# Reading a Binder Interface on a TetR C-Terminal Domain

The target was a bacterial tetracycline repressor TetR C-terminal domain-containing protein, and the binder was a minibinder of 67 residues with three helices. Both the structures and the binding outcomes described here were computed; none was measured.

Target sequence: MSLYRHVPGKDDLVLLMVDAAFSEARLPEPPPPGWRARVEVAARLQWALYRRHPWLAPALSMTRPQLIPSGMAHTEWLLRALDGLGLDLGTMLRVAITMAGYVRGVATSLESEAQAEQDTGVTSDEWMASRQAKLEAIVASGDFPTIARLGTEPDHDTSLDTLFELGLGLMLDGIAALVARARR

Starting binder sequence: MFTRSKAIEIAEELLDHFNNNPDHAIDAAEAAIKKLKRNGESKSLISFYELILKILEDVRKERKKKQ

Structure prediction before any mutation:
Amino acid sequence: MSLYRHVPGKDDLVLLMVDAAFSEARLPEPPPPGWRARVEVAARLQWALYRRHPWLAPALSMTRPQLIPSGMAHTEWLLRALDGLGLDLGTMLRVAITMAGYVRGVATSLESEAQAEQDTGVTSDEWMASRQAKLEAIVASGDFPTIARLGTEPDHDTSLDTLFELGLGLMLDGIAALVARARR
Amino acid sequence: MFTRSKAIEIAEELLDHFNNNPDHAIDAAEAAIKKLKRNGESKSLISFYELILKILEDVRKERKKKQ
Repeated sequence: MSLYRHVPGKDDLVLLMVDAAFSEARLPEPPPPGWRARVEVAARLQWALYRRHPWLAPALSMTRPQLIPSGMAHTEWLLRALDGLGLDLGTMLRVAITMAGYVRGVATSLESEAQAEQDTGVTSDEWMASRQAKLEAIVASGDFPTIARLGTEPDHDTSLDTLFELGLGLMLDGIAALVARARR
Repeated sequence: MFTRSKAIEIAEELLDHFNNNPDHAIDAAEAAIKKLKRNGESKSLISFYELILKILEDVRKERKKKQ
């Protein structure tokens, strides 16, 4: 069946664009050994896609079910990665959705940051300078002592890549705990 | 049908969808055209999508002239 034989509406074209972009992420054959490596590789492929196509993550936030072959391939991969570990199918599905949602959620900021610069006409540096004055007021208030301690710490890396890596590790460790409990 | 007027309409709708960011609309259109060619879709359909891409590229070029 080809939706592309007719003049498309905008929604149909966006679905084509999403499917085309997702098809660039080639899941490895053969799969790496073990559920953790299999979940990790899918997450990293999706992250790389979102980095290459900053528009992609927000496009997937549409309320309609996403019924495209390349997206379904990643869902199938995640379900197969979790199969046979003692989890029921419902739990496997919720884990797969949660992992994909985590990656997409972090990635959505890639497009939002680009749009903020376009809409405001100010760079990230200019925006941060105005925020420094507010931070100083917050510190002077004494109401937020833990936040105030950030002012005495050197810059810490809070880039989207660093946040992605931290959260991926937390998610994988959480899945490992879930699997360990199911095997008891 | 595959008219220029329809291609302009779709290009404008895509720009709106991508928050008036032509670089994103262009990247997405290029991905779609590549997939259509790989699938062996008709030349008339691919040419229509290429017209949409051209319109988006012209929008980007025109905006750079005004900046």

## How the starting design sat

The starting design covered a largely helical patch of the target. Helix 1 of the binder set Leu14 against the target's Leu13 and Met17, and Phe18 against Met17 and Trp55. Helix 2 brought Ala28 to Met17 and Trp55, while Asp27 hydrogen-bonded to the target's His53 and Trp55. Lys35, also on helix 2, formed a salt bridge with the target's Asp19. Helix 3 added Phe48 on Val7 and Tyr49 on Pro8, Leu13 and Leu16. The site was therefore greasy in the middle, with polar and charged groups around it.

Each variant below was compared with the running best, the strongest design up to that point by prediction. When reading each one, try to guess the outcome from the old contacts.

## I10V and N19L

This variant trimmed Ile10 on helix 1, which lay loosely near the target's Val7, Pro8 and Leu13. It also replaced Asn19, a loop residue that hydrogen-bonded to the target's Glu111 and, through its backbone, to Gln115. The pair was predicted to bind worse, so the starting design remained the running best. Val10 stayed only loosely placed, and Leu19 kept just faint contact with Glu111 and Gln115. A likely reason is that leucine cannot replace asparagine's side-chain hydrogen bond, though the two replacements were not separated.

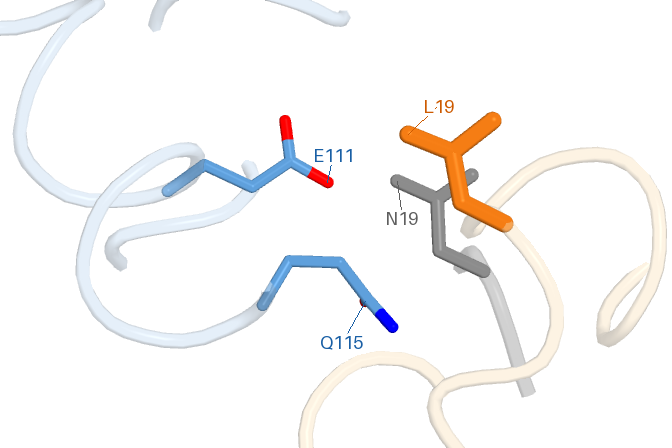
Close-up of N19L near the target's Glu111 and Gln115 (blue), with the old side chain in gray and the new one in orange. Only one of the repeated predictions is pictured each time, with dashes for its possible hydrogen bonds; the text counts only contacts that most of the models share.

## F2Y and L14M

Phe2, in the loop before helix 1, packed on the target's Val7. Leu14 sat in the middle of helix 1, against Leu13 and Met17. The double replacement was inferior by the score, and the running best was unchanged. Both new residues kept their predecessors' partners, but the binder's Glu13 and His17 lost their packing on the target's Lys10. Which replacement was responsible cannot be told from this pair.

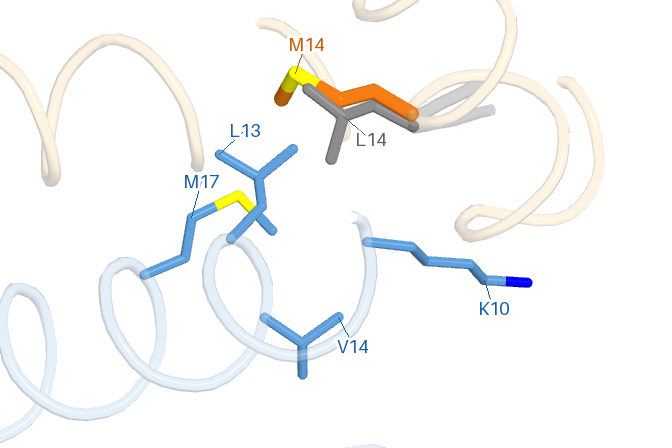
Close-up of L14M with the target's Lys10, Leu13, Val14 and Met17.

## H17Y and K35Y

His17 on helix 1 packed on the target's Lys10 and Val14. Lys35 on helix 2 packed on Ala20 and held the salt bridge with Asp19. Putting tyrosine at both positions was predicted to strengthen binding, and this variant became the running best. Tyr17 kept the same two partners, while Tyr35 gave up the salt bridge and packed on Leu16 and Ala20. Larger aromatic surface against nonpolar side chains may have outweighed the lost charge pair, but the two changes share the credit.

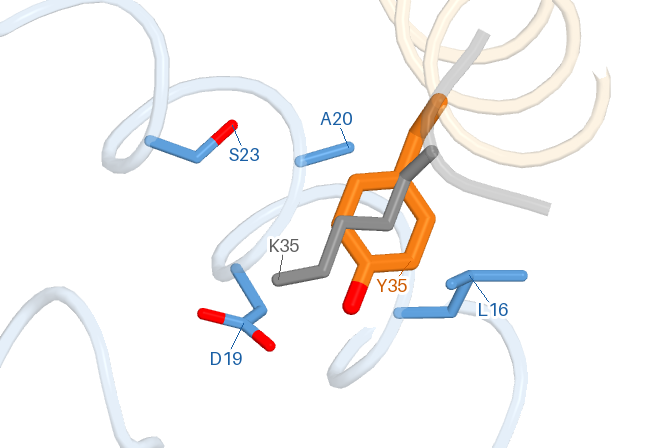
Close-up of K35Y with the target's Leu16, Asp19, Ala20 and Ser23.

## Y35Q and L45Y

Here the new Tyr35, resting on the target's Leu16 and Ala20, was replaced by glutamine. Leu45 on helix 3, which made only glancing contact with the target's Tyr4, became tyrosine. The calculation disfavored the combination, and the running best stood. Gln35 kept Ala20 but lost Leu16, whereas Tyr45 gained packing on Pro8. The loss of nonpolar contact at position 35 is a plausible cause, although neither replacement was tried alone.

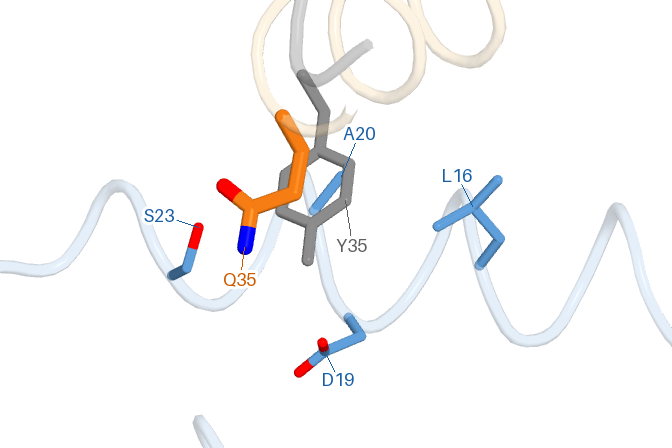
Close-up of Y35Q with the target's Leu16, Asp19, Ala20 and Ser23.

## L14V

This variant returned to Leu14 and its partners Leu13 and Met17, with a single, smaller replacement. It was predicted to weaken binding and was not carried forward. Val14 still reached both target residues, so the list of contacts does not explain the drop. Valine's smaller side chain may simply have filled the space less well.

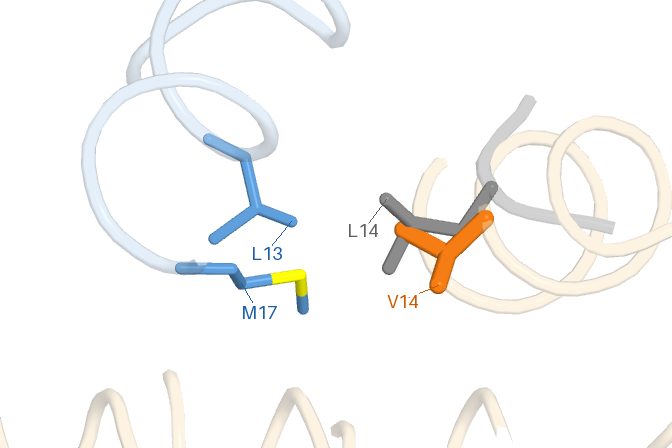
Close-up of L14V with the target's Leu13 and Met17.

## A31L and N39R

Ala31 on helix 2 was only marginally in touch with the target's Ala20 and Glu24. Asn39, near the end of the same helix, had no steady partner. Together the replacements were predicted to boost binding, and the variant became the running best. Leu31 packed on Ala21, Glu24, His53 and Trp55, while Arg39 made only slight contact with Tyr4. The larger nonpolar side chain at 31 probably mattered more, but this is an inference, since the two came together.

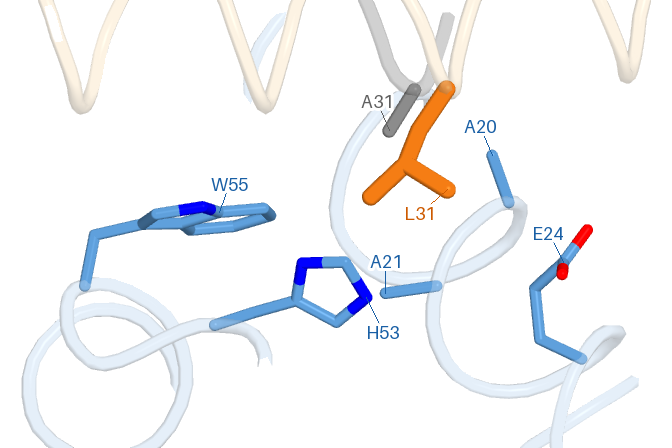
Close-up of A31L with the target's Ala20, Ala21, Glu24, His53 and Trp55.

## L31F

Next, the newly placed Leu31, with its four target partners, was replaced by phenylalanine. This single change was predicted to diminish binding greatly, and the running best was retained. The model could no longer place the binder on the target with confidence, so there are no reliable new contacts to interpret. Phenylalanine's bulkier ring may not have fitted here, but that remains a guess.

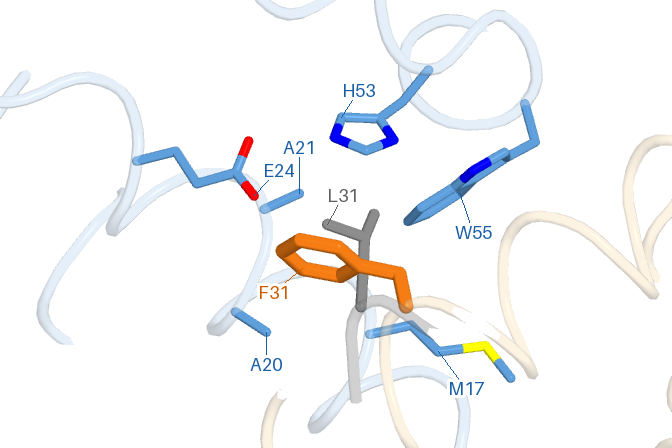
Close-up of L31F with the target's Met17, Ala20, Ala21, Glu24, His53 and Trp55.

## M1F

Met1, at the very start of the binder, lay at the edge of the interface with a light touch on the target's Val7. Replacing it with phenylalanine left predicted binding essentially level, and the running best was kept. Phe1 touched Val7 just as lightly, which fits the absence of a clear effect. The binder's Asp27 lost its packing on His53, with no evident cost.

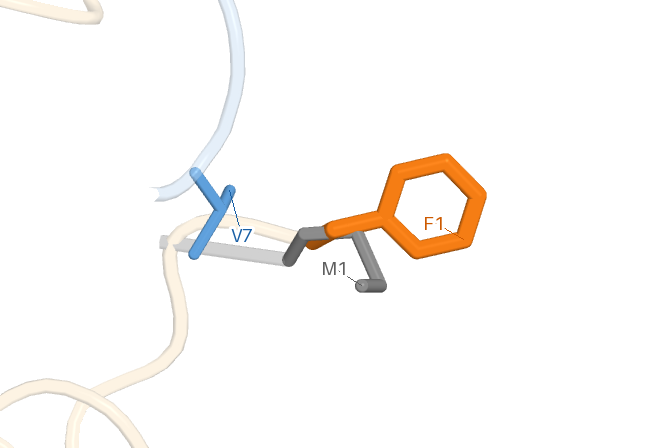
Close-up of M1F with the target's Val7.

## I10M

Ile10 came up again, this time alone. In the running best it brushed the target's Pro8 and Leu13 from helix 1. The methionine variant was superior by the score and became the running best. Met10 packed firmly on Leu13, even though Phe48 lost its contact with Val7 and Tyr49 its contact with Pro8. Methionine's longer, nonpolar side chain probably made better use of this greasy spot.

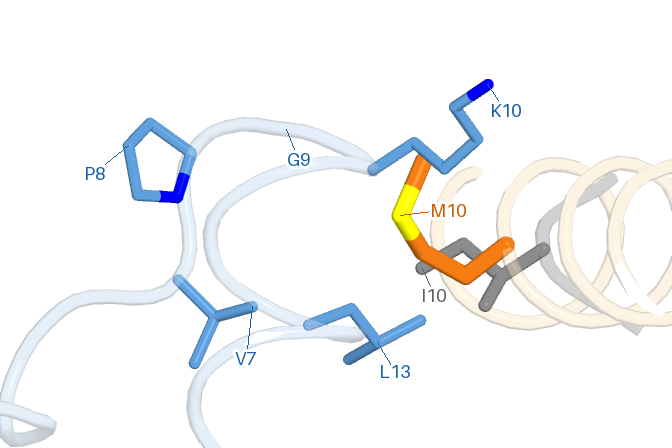
Close-up of I10M with the target's Val7, Pro8, Gly9, Lys10 and Leu13.

## A28S and A32M

Two alanines on helix 2 changed together. Ala28 packed on the target's Met17 and Trp55, and Ala32 on Leu16. The variant was predicted to bind far worse, and the running best was unchanged. Ser28 kept both partners and Met32 added Met17, but Tyr35 and Leu36 lost their packing on Leu16, and Tyr17 lost Ala59. The larger Met32 may have disturbed its neighbors, though Ser28 cannot be excluded as a cause.

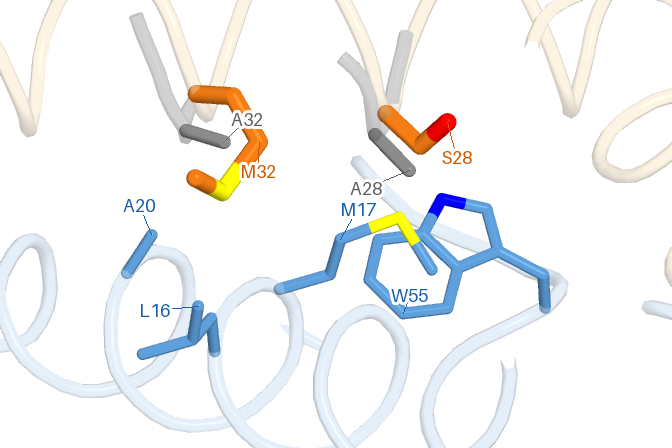
Close-up of A28S and A32M with the target's Leu16, Met17, Ala20 and Trp55.

## Y17T and L31N

Tyr17 packed on the target's Lys10, Val14 and Ala59, and Leu31 on Ala21, Glu24, His53 and Trp55. Replacing both with smaller, more polar residues was heavily disfavored by the calculation, and neither was kept. Thr17 contacted Met62 instead, and Asn31 only grazed Ala20, Glu24 and His53. The binder's Lys34 and Arg38 also lost their salt bridges with Glu24. Lost nonpolar surface is a likely reason, but the two positions cannot be weighed separately.

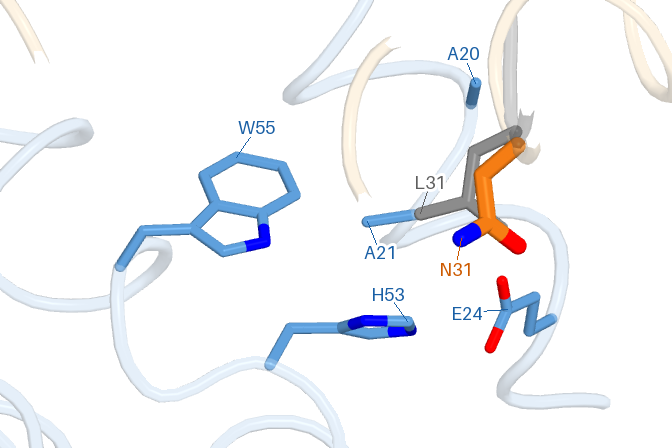
Close-up of L31N with the target's Ala20, Ala21, Glu24, His53 and Trp55.

## R38Q

Arg38 on helix 2 hydrogen-bonded to the target's Ser23 and formed a salt bridge with Glu24, while sitting near the like charge of the target's Arg26. The glutamine variant was expected to bind less well, being inferior by the score, and the running best stayed in place. Gln38 had no steady contact, and the neighboring Lys34 lost its own salt bridge with Glu24. Removing a positive charge opposite Glu24 probably cost more than any relief from Arg26 returned.

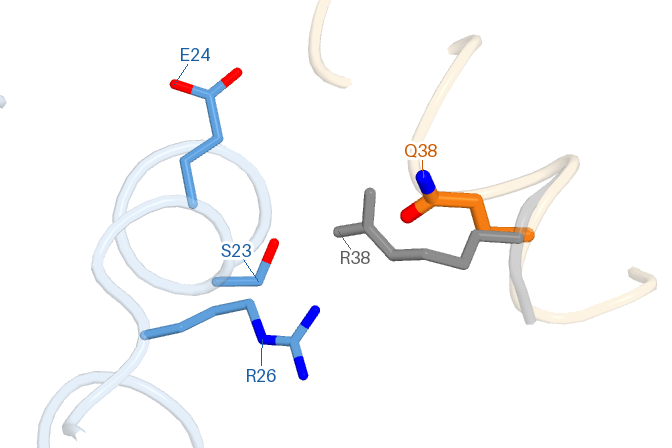
Close-up of R38Q with the target's Ser23, Glu24 and Arg26.

## K61A

Lys61 lay on helix 3 without a steady target contact. Its replacement by alanine made no real difference to predicted binding, and the running best was kept. Ala61 had no target contact either, which agrees with the flat result.

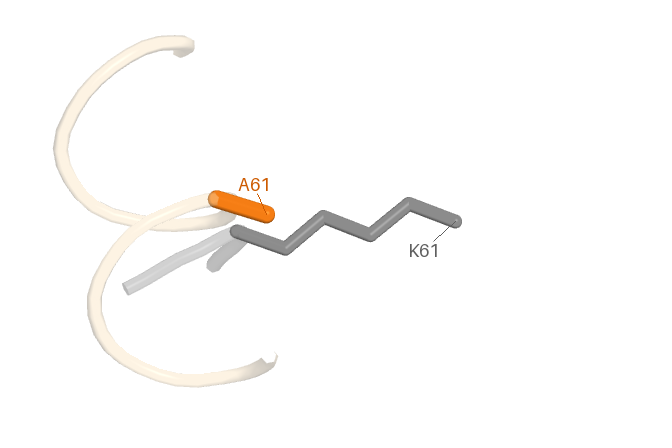
Close-up of K61A, with no target residue close enough to be drawn.

## N21D and A28V

Asn21, in the loop between helices 1 and 2, hydrogen-bonded to the target's Gln118. Ala28 packed on Met17 and Trp55. This variant was predicted to weaken binding severely and was set aside. Asp21 lost the contact with Gln118, and Val28 kept its partners, yet Asp27 beside it lost its hydrogen bonds to His53 and Trp55. Extra bulk at 28 may have shifted Asp27, but the share owed to each replacement is unknown.

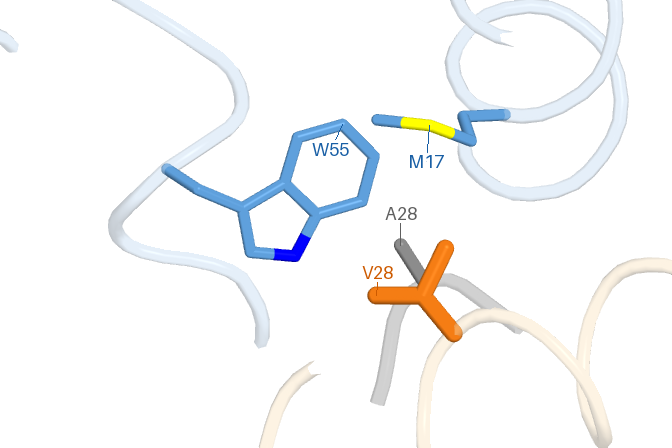
Close-up of A28V with the target's Met17 and Trp55.

## A29M

Ala29 on helix 2 only skimmed the target's Met17. Its replacement by methionine was favored by the calculation, and the variant became the running best. Met29 packed on both Leu13 and Met17, while Tyr17 lost Ala59, Tyr49 lost Leu16, and Glu41 lost a hydrogen bond to Ser2. The added nonpolar contact in the center likely outweighed those losses.

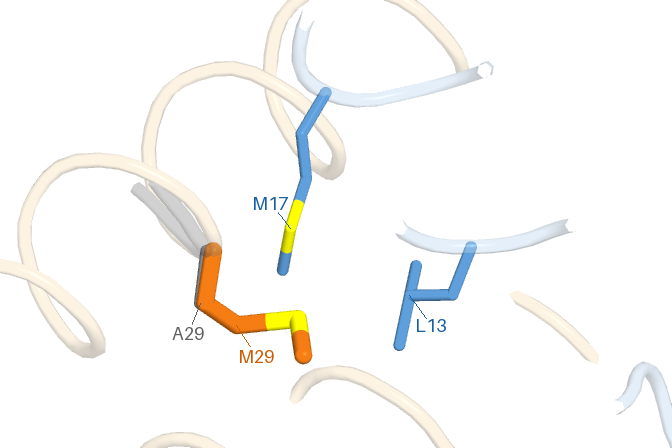
Close-up of A29M with the target's Leu13 and Met17.

## The final design

The A29M variant was the overall best, predicted to bind far better than the starting design. It carried six replacements: I10M, H17Y, A29M, A31L, K35Y and N39R.

Final binder sequence: MFTRSKAIEMAEELLDYFNNNPDHAIDAMELAIKYLKRRGESKSLISFYELILKILEDVRKERKKKQ

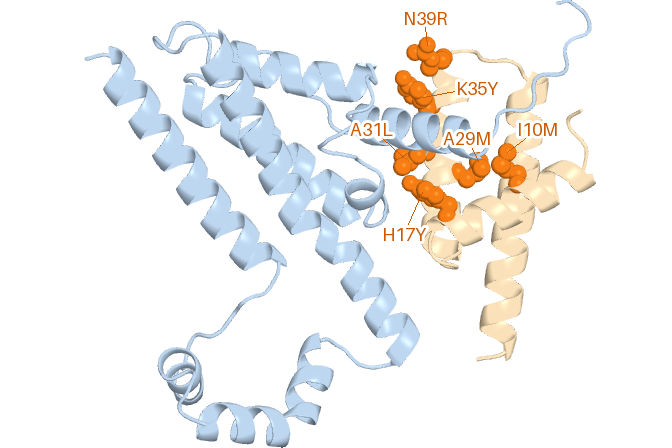
The whole final complex, with the target in pale blue, the binder in pale orange and the side chains that differ from the start as orange spheres.

## What this target wants from a binder

The predictions favor a nonpolar core built around the target's Leu13, Leu16, Met17 and Trp55. Leucine at position 14 was preferred to valine, and probably to methionine, which was tried only alongside F2Y. Methionine suited positions 10 and 29, where it reached Leu13. Leucine suited position 31, where phenylalanine failed badly in the model and asparagine did poorly in a pair.

Tyrosine looked suitable at 17 and 35, though every test there came with another change. Alanine seems the safer choice at 28 and 32, with the same doubt.

Around the core, the predictions favor matching the target's polar groups: a positive charge at 38 facing Glu24, and probably asparagine at 19 and 21. They advise against trading such groups away without a replacement partner, and against assuming that a bigger side chain is always better. Positions 1 and 61 appeared tolerant, so changes there promise little.